# Substitutions in a minibinder against a COQ10 START domain protein

A lone tryptophan, set in a loop just after a proline, distinguishes the binding site on this target, a coenzyme Q-binding protein COQ10 START domain-containing protein from Pseudomonadota. Other loops, strands and a largely hydrophobic helical stretch completed the site. All structures and binding effects described here were inferred by computation, and none was observed experimentally.

Target sequence: MAVIEKSVLIERSAEQMFALVDGVEDYPKFLPWCGGSEVIERTPEKTVARVHINYHGVKSHFSTENFKEFPTAMGMKLVDGPFRKLDGSWRFKPLTEQACKVEFHLHYEFSSKLLEKVIGPVFSHIAGSFVESFVKRAYATR

Starting binder sequence: SMSLREIFEILVEAFRKLRGVSPEDRRIFERLVEEFRRRGGDEDSELVLFAMALNFLSVARRQ

Modelled complex:
């Protein structure tokens, strides 16, 4: 079991950051690897979505079930992939009406120790880049 | 922690050991290798490595 944790302080409300992360249909606009997205189900408590990867000829997809507690928390479960386990979570901790702490956690296991050695460091780098993309998007929009 | 170049070298070596790689998957792999070398380890190099890892995993699952 491996855990990746990233956090950032941002001058946006918890509500704003929650909405940005929950807005899966907008991901293709600002995530360079994202070739498309579809929202399959959306309720106040759950979002089910499919996200398409399209990057330099590599095409893949994953589906998520996101369990939501507006505006402070979102748990994420990936349905498909080469992992024995892959779960994520977001926390949006209010600091003021105009600022929050965003925390991202990723828990994963590979079926192979070789893959874990190679892919684990990539995941650590990608997790940081992923969070940064949302920060940039937040400040690029109001 | 492992540098982006160290990760790249490990991915390249792992891919070269794979059997039954289709011409398309090999072409994608070679394109990603060229792209990583051209970028010289900038921020976008992380995305190239991620794509290489996904390509490797896709091919490896078919073994």
């Amino acid at each position: 079991m491996a855990v990746i944790e990233k956090s950032v302080l941002i001058e946006r409300s918890a509500e704003q950051m929650f909405a940005l992360v929950d807005g899966v249909e907008d991901y293709p606009k600002f995530l360079p690897w994202c070739g498309g997205s579809e929202v399959i189900e959306r309720t106040p408590e759950k979002t089910v979505a499919r996200v398409h990867i399209n990057y330099h000829g590599v095409k893949s997809h994953f589906s998520t079930e996101n369990f939501k507690e507006f505006p402070t928390a979102m748990g994420m479960k990936l349905v498909d992939g080469p992992f024995r386990k892959l779960d994520g979570s977001w926390r949006f901790k209010p600091l003021t009406e105009q600022a929050c702490k965003v925390e991202f956690h990723l828990h994963y296991e590979f079926s192979s120790k070789l893959l874990e050695k190679v892919i684990g460091p990539v995941f650590s780098h990608i997790a940081g880049s992923f969070v940064e993309s949302f920060v940039k998007r937040a400040y690029a929009t109001r | 922690s492992m540098s982006l170049r160290e990760i790249f070298e490990i991915l390249v070596e792992a891919f070269r050991k794979l059997r039954g790689v289709s011409p398309e998957d090999r072409r994608i792999f070679e394109r990603l290798v060229e792209e990583f070398r051209r970028r010289g380890g900038d921020e976008d190099s992380e995305l190239v490595l991620f794509a290489m890892a996904l390509n490797f995993l896709s091919v490896a699952r078919r073994q």

The binder was a 63-residue minibinder with three helices. Each mutant was built on the incumbent, the best design up to that point, and compared with it.

## The edges of the interface and the start of binder helix 3

M2L+L32E+L47Q replaced binder Met2, which lay against target Pro121, Leu32, which met target His56, and Leu47, which touched target Pro32 and Tyr55. Predicted binding was far weaker. No reliable complex was obtained, so new contacts could not be assigned. Making two hydrophobic contact residues polar may have been costly, but no substitution could be singled out.

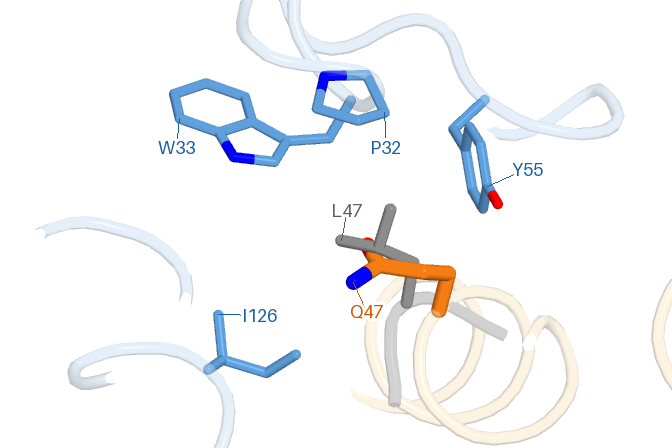
L47Q is shown with target Pro32, Trp33, Tyr55 and Ile126, with the old side chain in gray, the new one in orange and target residues in blue. In every panel, a dashed line is a polar contact in that particular model; the text counts only contacts that most of the models share.

D42Q removed a negative charge from the binder loop before helix 3, where Asp42 had no consistent contact with the target. The substitution was predicted to be beneficial and was carried forward. Gln42 also stayed clear of the target, but binder Arg39 gained hydrogen bonds to target Tyr55 and His56, while binder Glu46 lost one to target His125. Any benefit was probably indirect, perhaps through reduced repulsion within this acidic loop.

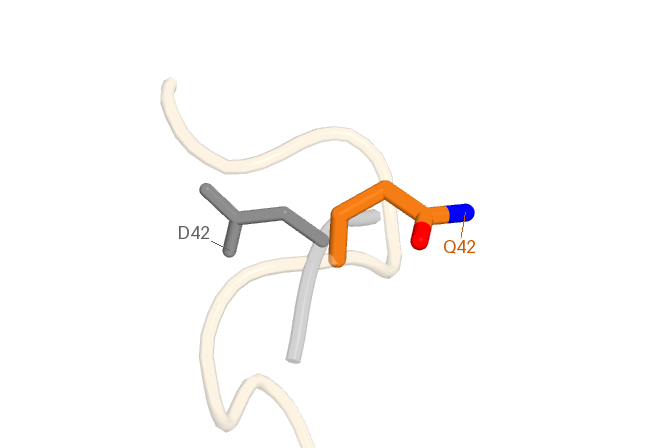
D42Q is shown with no target residue close enough to be drawn.

## Binder helix 3 and its neighbors

L49F enlarged binder Leu49, which rested against target Val122. Predicted affinity fell sharply, and the incumbent was retained. The mutant could not be placed on the target with confidence. A rigid aromatic ring may not have fitted the space that leucine occupied beside the target helix.

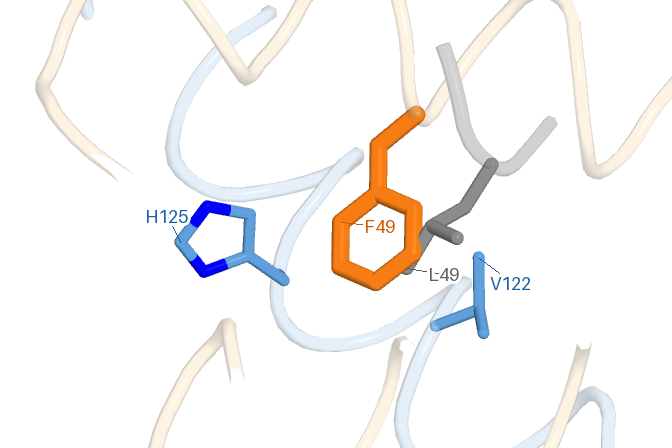
L49F is shown with target Val122 and His125.

L49Y+A53W put aromatic residues at the same position and at binder Ala53, one turn further on, which touched target Leu115. The pair was predicted to be strongly deleterious. Again no dependable binding geometry emerged. Crowding was a plausible cause, and the phenylalanine result suggested that tyrosine could have sufficed, leaving the effect of the tryptophan unresolved.

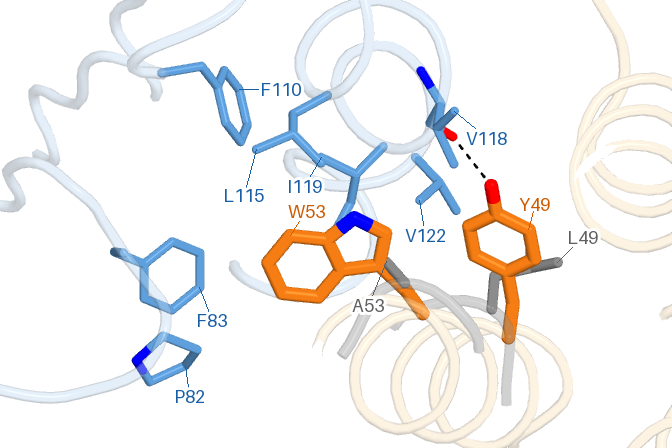
L49Y+A53W is shown with target residues including Leu115, Val118, Ile119 and Val122.

L47N+A60V changed binder Leu47, next to target Pro32 and Tyr55, and Ala60, which had no regular target partner. Predicted affinity rose, and this mutant became the incumbent. Asn47 kept both of leucine's contacts, and Val60 formed no persistent ones. In helix 1, binder Ile7 gained target His125, and Ala14 replaced Ile10 against target Val118. Position 47 thus appeared to accept a short polar side chain, although the gain could not be assigned to either substitution.

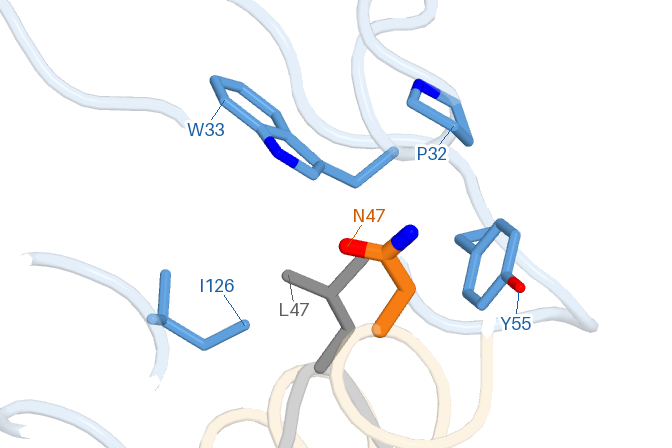
L47N is shown with target Pro32, Trp33, Tyr55 and Ile126.

## Binder helices 1 and 2 and the flanks of the site

L11I+L32F+E35D altered binder Leu11, which contacted target Val118, and Leu32 and Glu35, which both contacted target His56. The combination was expected to hurt considerably and was discarded. Ile11 only grazed target Val118 and Val122, Phe32 met His56 and Val58, and Asp35 formed a hydrogen bond to His56. Binder Ile28 and Arg31 lost their contacts with the target's His56–Gly57 loop, and binder Ala53 lost target Ile119. The local gains may have come at the cost of a poorer overall fit.

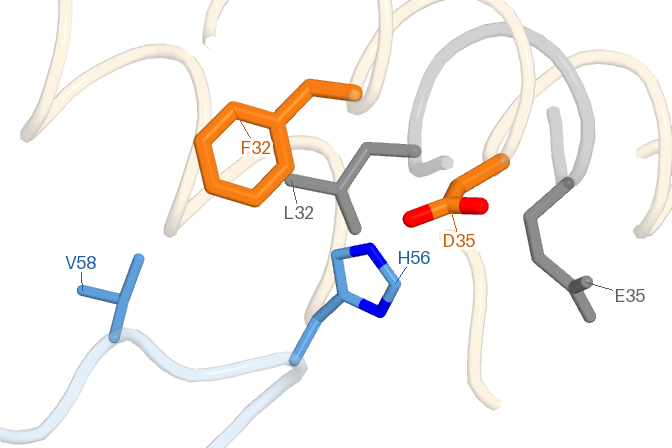
L32F+E35D is shown with target His56 and Val58.

L4V+I10N+L54I involved binder Leu4, against target His125, Ile10, which only brushed target Lys117 and Val118, and Leu54, against target Ile53 and Val58. Predicted binding was stronger, and all three substitutions were kept. Val4 and Ile54 retained their predecessors' partners, while Asn10 remained at the fringe of Val118. The contacts did not explain the gain, though the branched isoleucine may have fitted the target's strand residues more closely.

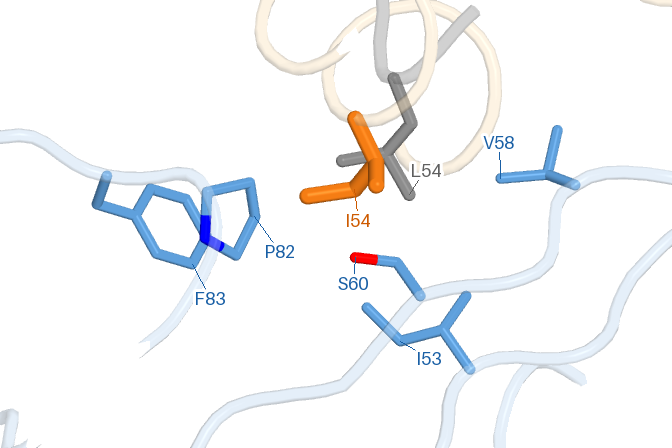
L54I is shown with target Ile53, Val58, Ser60, Pro82 and Phe83.

I7L exchanged binder Ile7, which lay across target Pro121, Val122 and His125, for its isomer. The change was predicted to be neutral, so the incumbent stood. Leu7 reached the same residues. Elsewhere, binder Leu49 and Arg61 gained contacts, while Met2 lost its contact and Arg39 its hydrogen bonds. This patch apparently accepted either aliphatic shape.

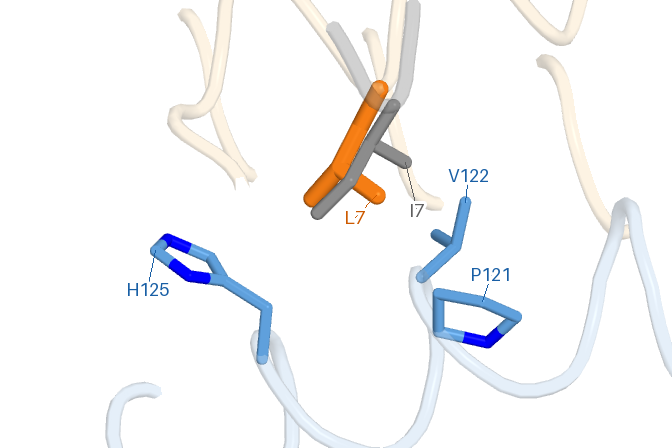
I7L is shown with target Pro121, Val122 and His125.

L32K+E35H replaced binder Leu32, which touched target His56 and Val58, and Glu35, which touched His56. Predicted affinity dropped steeply. Neither new side chain held a contact with the target, and binder Ile28 and Arg31 also disengaged. Trading a hydrophobic and an acidic residue for lysine and histidine seemed to have released much of helix 2 from the target loop.

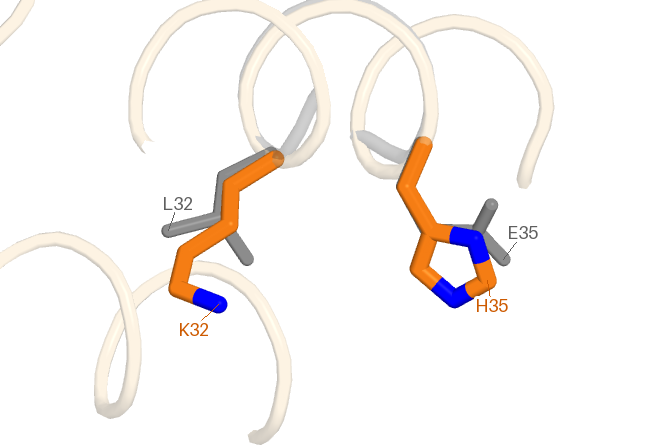
L32K+E35H is shown with the old binder laid onto the new pose and no target residue close enough to be drawn.

I7W+R61L changed binder Ile7, still on target Pro121, Val122 and His125, and Arg61, which skimmed target Gly81 and Pro82. This mutant was predicted to be markedly deleterious. Trp7 kept the same partners and Leu61 settled against Pro82, but binder Met2 lost target Pro121 and binder Ala53 lost target Ile119 and Val122. The bulky indole may have shifted the binder along the target helix, although a cost from removing the arginine could not be excluded.

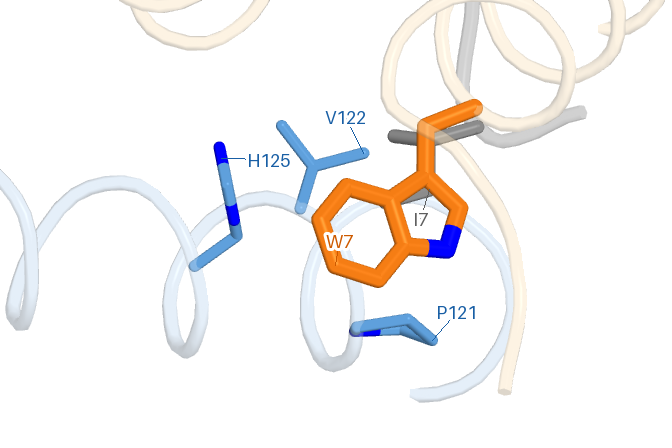
I7W is shown with target Pro121, Val122 and His125.

## The central face of binder helix 3

E46D+A51I shortened binder Glu46, which lay along target His125, Ile126 and Ser129, and enlarged Ala51, which touched target Tyr55. The pair was expected to help and was adopted. Asp46 formed hydrogen bonds to His125 and Ser129, and Ile51 reached target Trp33 and Val58 as well as Tyr55. Binder Asn47, Val48 and Leu49 also gained contacts, whereas Arg39 lost its hydrogen bonds. The shorter acid probably placed its carboxylate better, and isoleucine probably filled spare hydrophobic space, but their contributions were not separated.

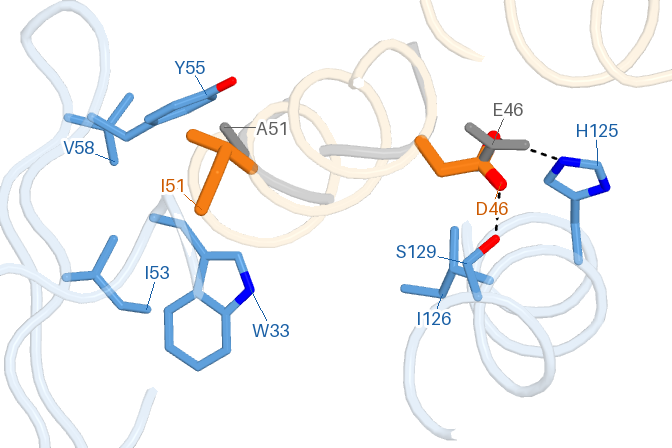
E46D+A51I is shown with target Trp33, Ile53, Tyr55, Val58, His125, Ile126 and Ser129.

L57F introduced a ring at binder Leu57, which sat among target Pro82, Phe83, Phe110, Leu115 and Ile119. Predicted binding was weaker. Phe57 lost Phe110 while keeping the other partners, and a new salt bridge between binder Glu43 and target Lys136 did not compensate. Despite its aromatic lining, the pocket seemed better matched to leucine's smaller, more flexible side chain.

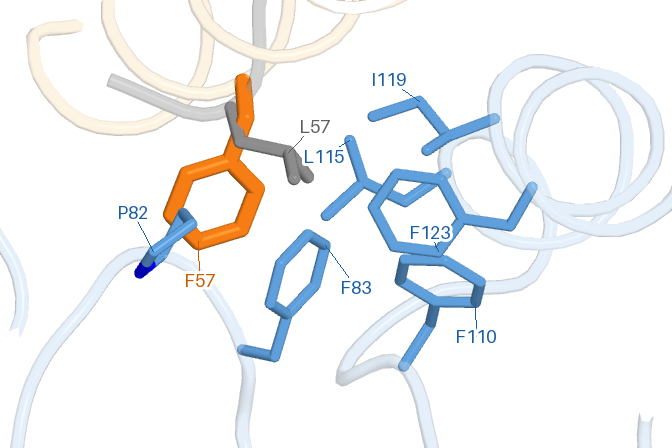
L57F is shown with target Pro82, Phe83, Phe110, Leu115, Ile119 and Phe123.

L49A+I54L trimmed binder Leu49, against target Val122, and restored leucine in place of Ile54, which now touched target Ile53, Pro82 and Phe83. Predicted affinity fell. Ala49 scarcely reached Val122, and Leu54 no longer met target Ile53. Either loss of hydrophobic contact could have accounted for the decline.

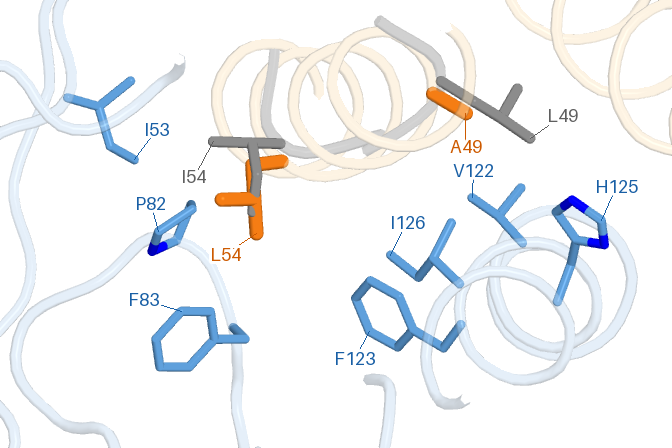
L49A+I54L is shown with target residues including Ile53, Pro82, Phe83 and Val122.

## The rim and the hydrophobic center

E35Q+D44S neutralized binder Glu35, beside target His56, and Asp44, which was hydrogen-bonded to target Tyr55. Predicted affinity was essentially unchanged, and the incumbent remained. Gln35 stayed against His56, Ser44 left the interface, and binder Glu43 formed a salt bridge with target Lys136. Neither original charge appeared essential, although the new bridge may have offset a loss.

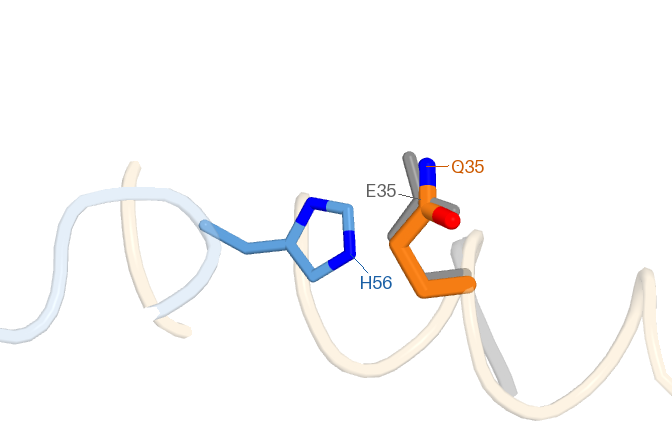
E35Q is shown with target His56.

I7T+L32K+F50D replaced binder Ile7, on target Pro121, Val122 and His125, Leu32, on target Val58, and Phe50, among target Trp33, Phe123 and Ile126. Predicted binding was much weaker. The mutant yielded no credible complex. Placing a carboxylate among hydrophobic residues was a likely penalty, but the other two substitutions also removed nonpolar contact surface.

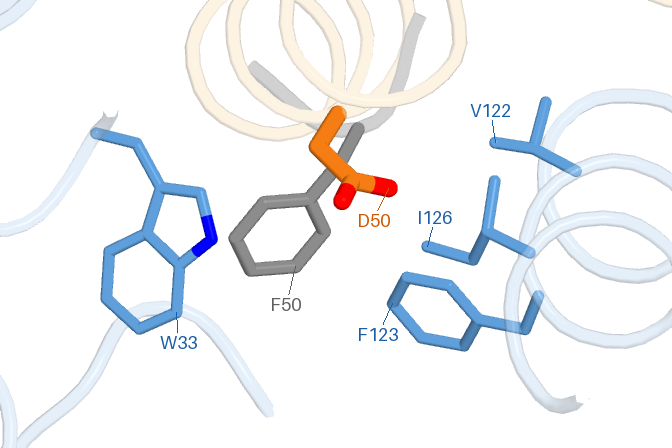
F50D is shown with target Trp33, Val122, Phe123 and Ile126, with the mutant laid onto the earlier design's pose.

I28S+E35N+V60W changed binder Ile28, against target Gly57, Glu35, against target His56, and Val60, which lightly touched target Leu115. The set was expected to hurt substantially and was not kept. Ser28 lost contact, Asn35 formed a hydrogen bond to His56, and Trp60 reached target Ser112 and Leu115. Binder Arg31, Asn47 and Val48 lost contacts with target His56, Trp33 and Tyr55, respectively. That side of the interface may have loosened through the loss of isoleucine, the shorter residue at position 35 or the added bulk at position 60.

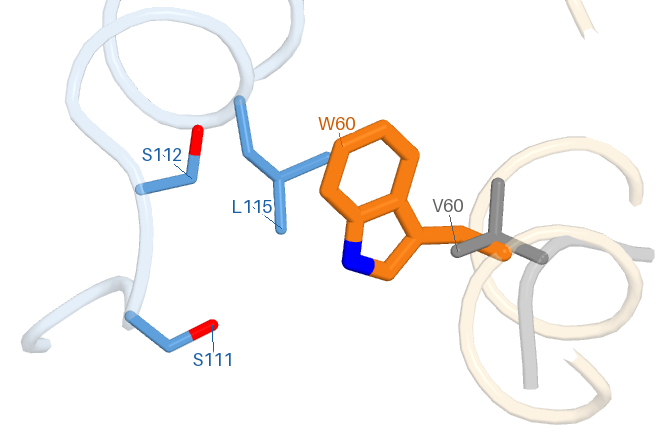
V60W is shown with target Ser111, Ser112 and Leu115.

## The interface as a whole

The best design was the incumbent established by E46D+A51I, carrying L4V+I10N+D42Q+E46D+L47N+A51I+L54I+A60V. Its predicted binding was far stronger than that of the starting design, and its interface was modelled with confidence.

Final binder sequence: SMSVREIFENLVEAFRKLRGVSPEDRRIFERLVEEFRRRGGQEDSDNVLFIMAINFLSVVRRQ

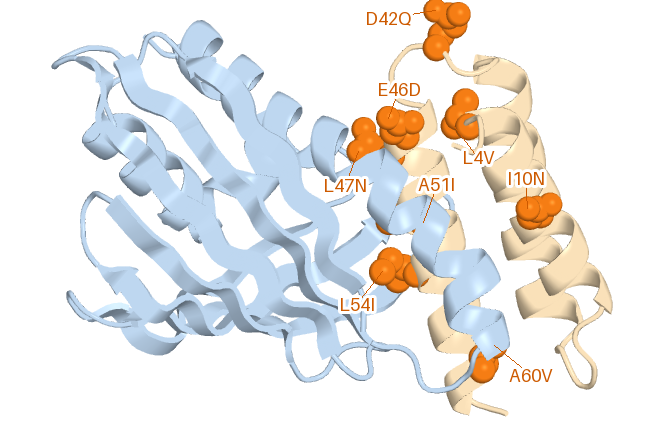
The final complex is shown with the target in pale blue, the binder in pale orange and the side chains that differ from the start as orange spheres.

The predictions favored a closely fitted hydrophobic face on binder helix 3. Phe50 lay among target Trp33, Phe123 and Ile126, Ile51 met target Trp33, Tyr55 and Val58, and Ile54 bridged target Ile53 and Phe83. Leucine was preferred at binder position 49, against target Val122, and at position 57, in the pocket between target Pro82 and Leu115. Short polar residues suited the start of the helix, with binder Asp46 hydrogen-bonding to target His125 and Ser129 and Asn47 beside target Pro32.

On the flanks, the predictions favored isoleucine or leucine at binder position 7, over target Pro121 and Val122, and retention of binder Ile28 and Leu32 against target Gly57 and Val58. Glutamate or glutamine at binder position 35 was compatible with target His56. The clearest substitutions to avoid were phenylalanines at binder positions 49 and 57, each predicted to be deleterious alone. On evidence from combined mutants only, the predictions also disfavored tryptophan at positions 7, 53 and 60, charge at positions 32 and 50, and changes that pulled helix 2 away from the target's His56 loop.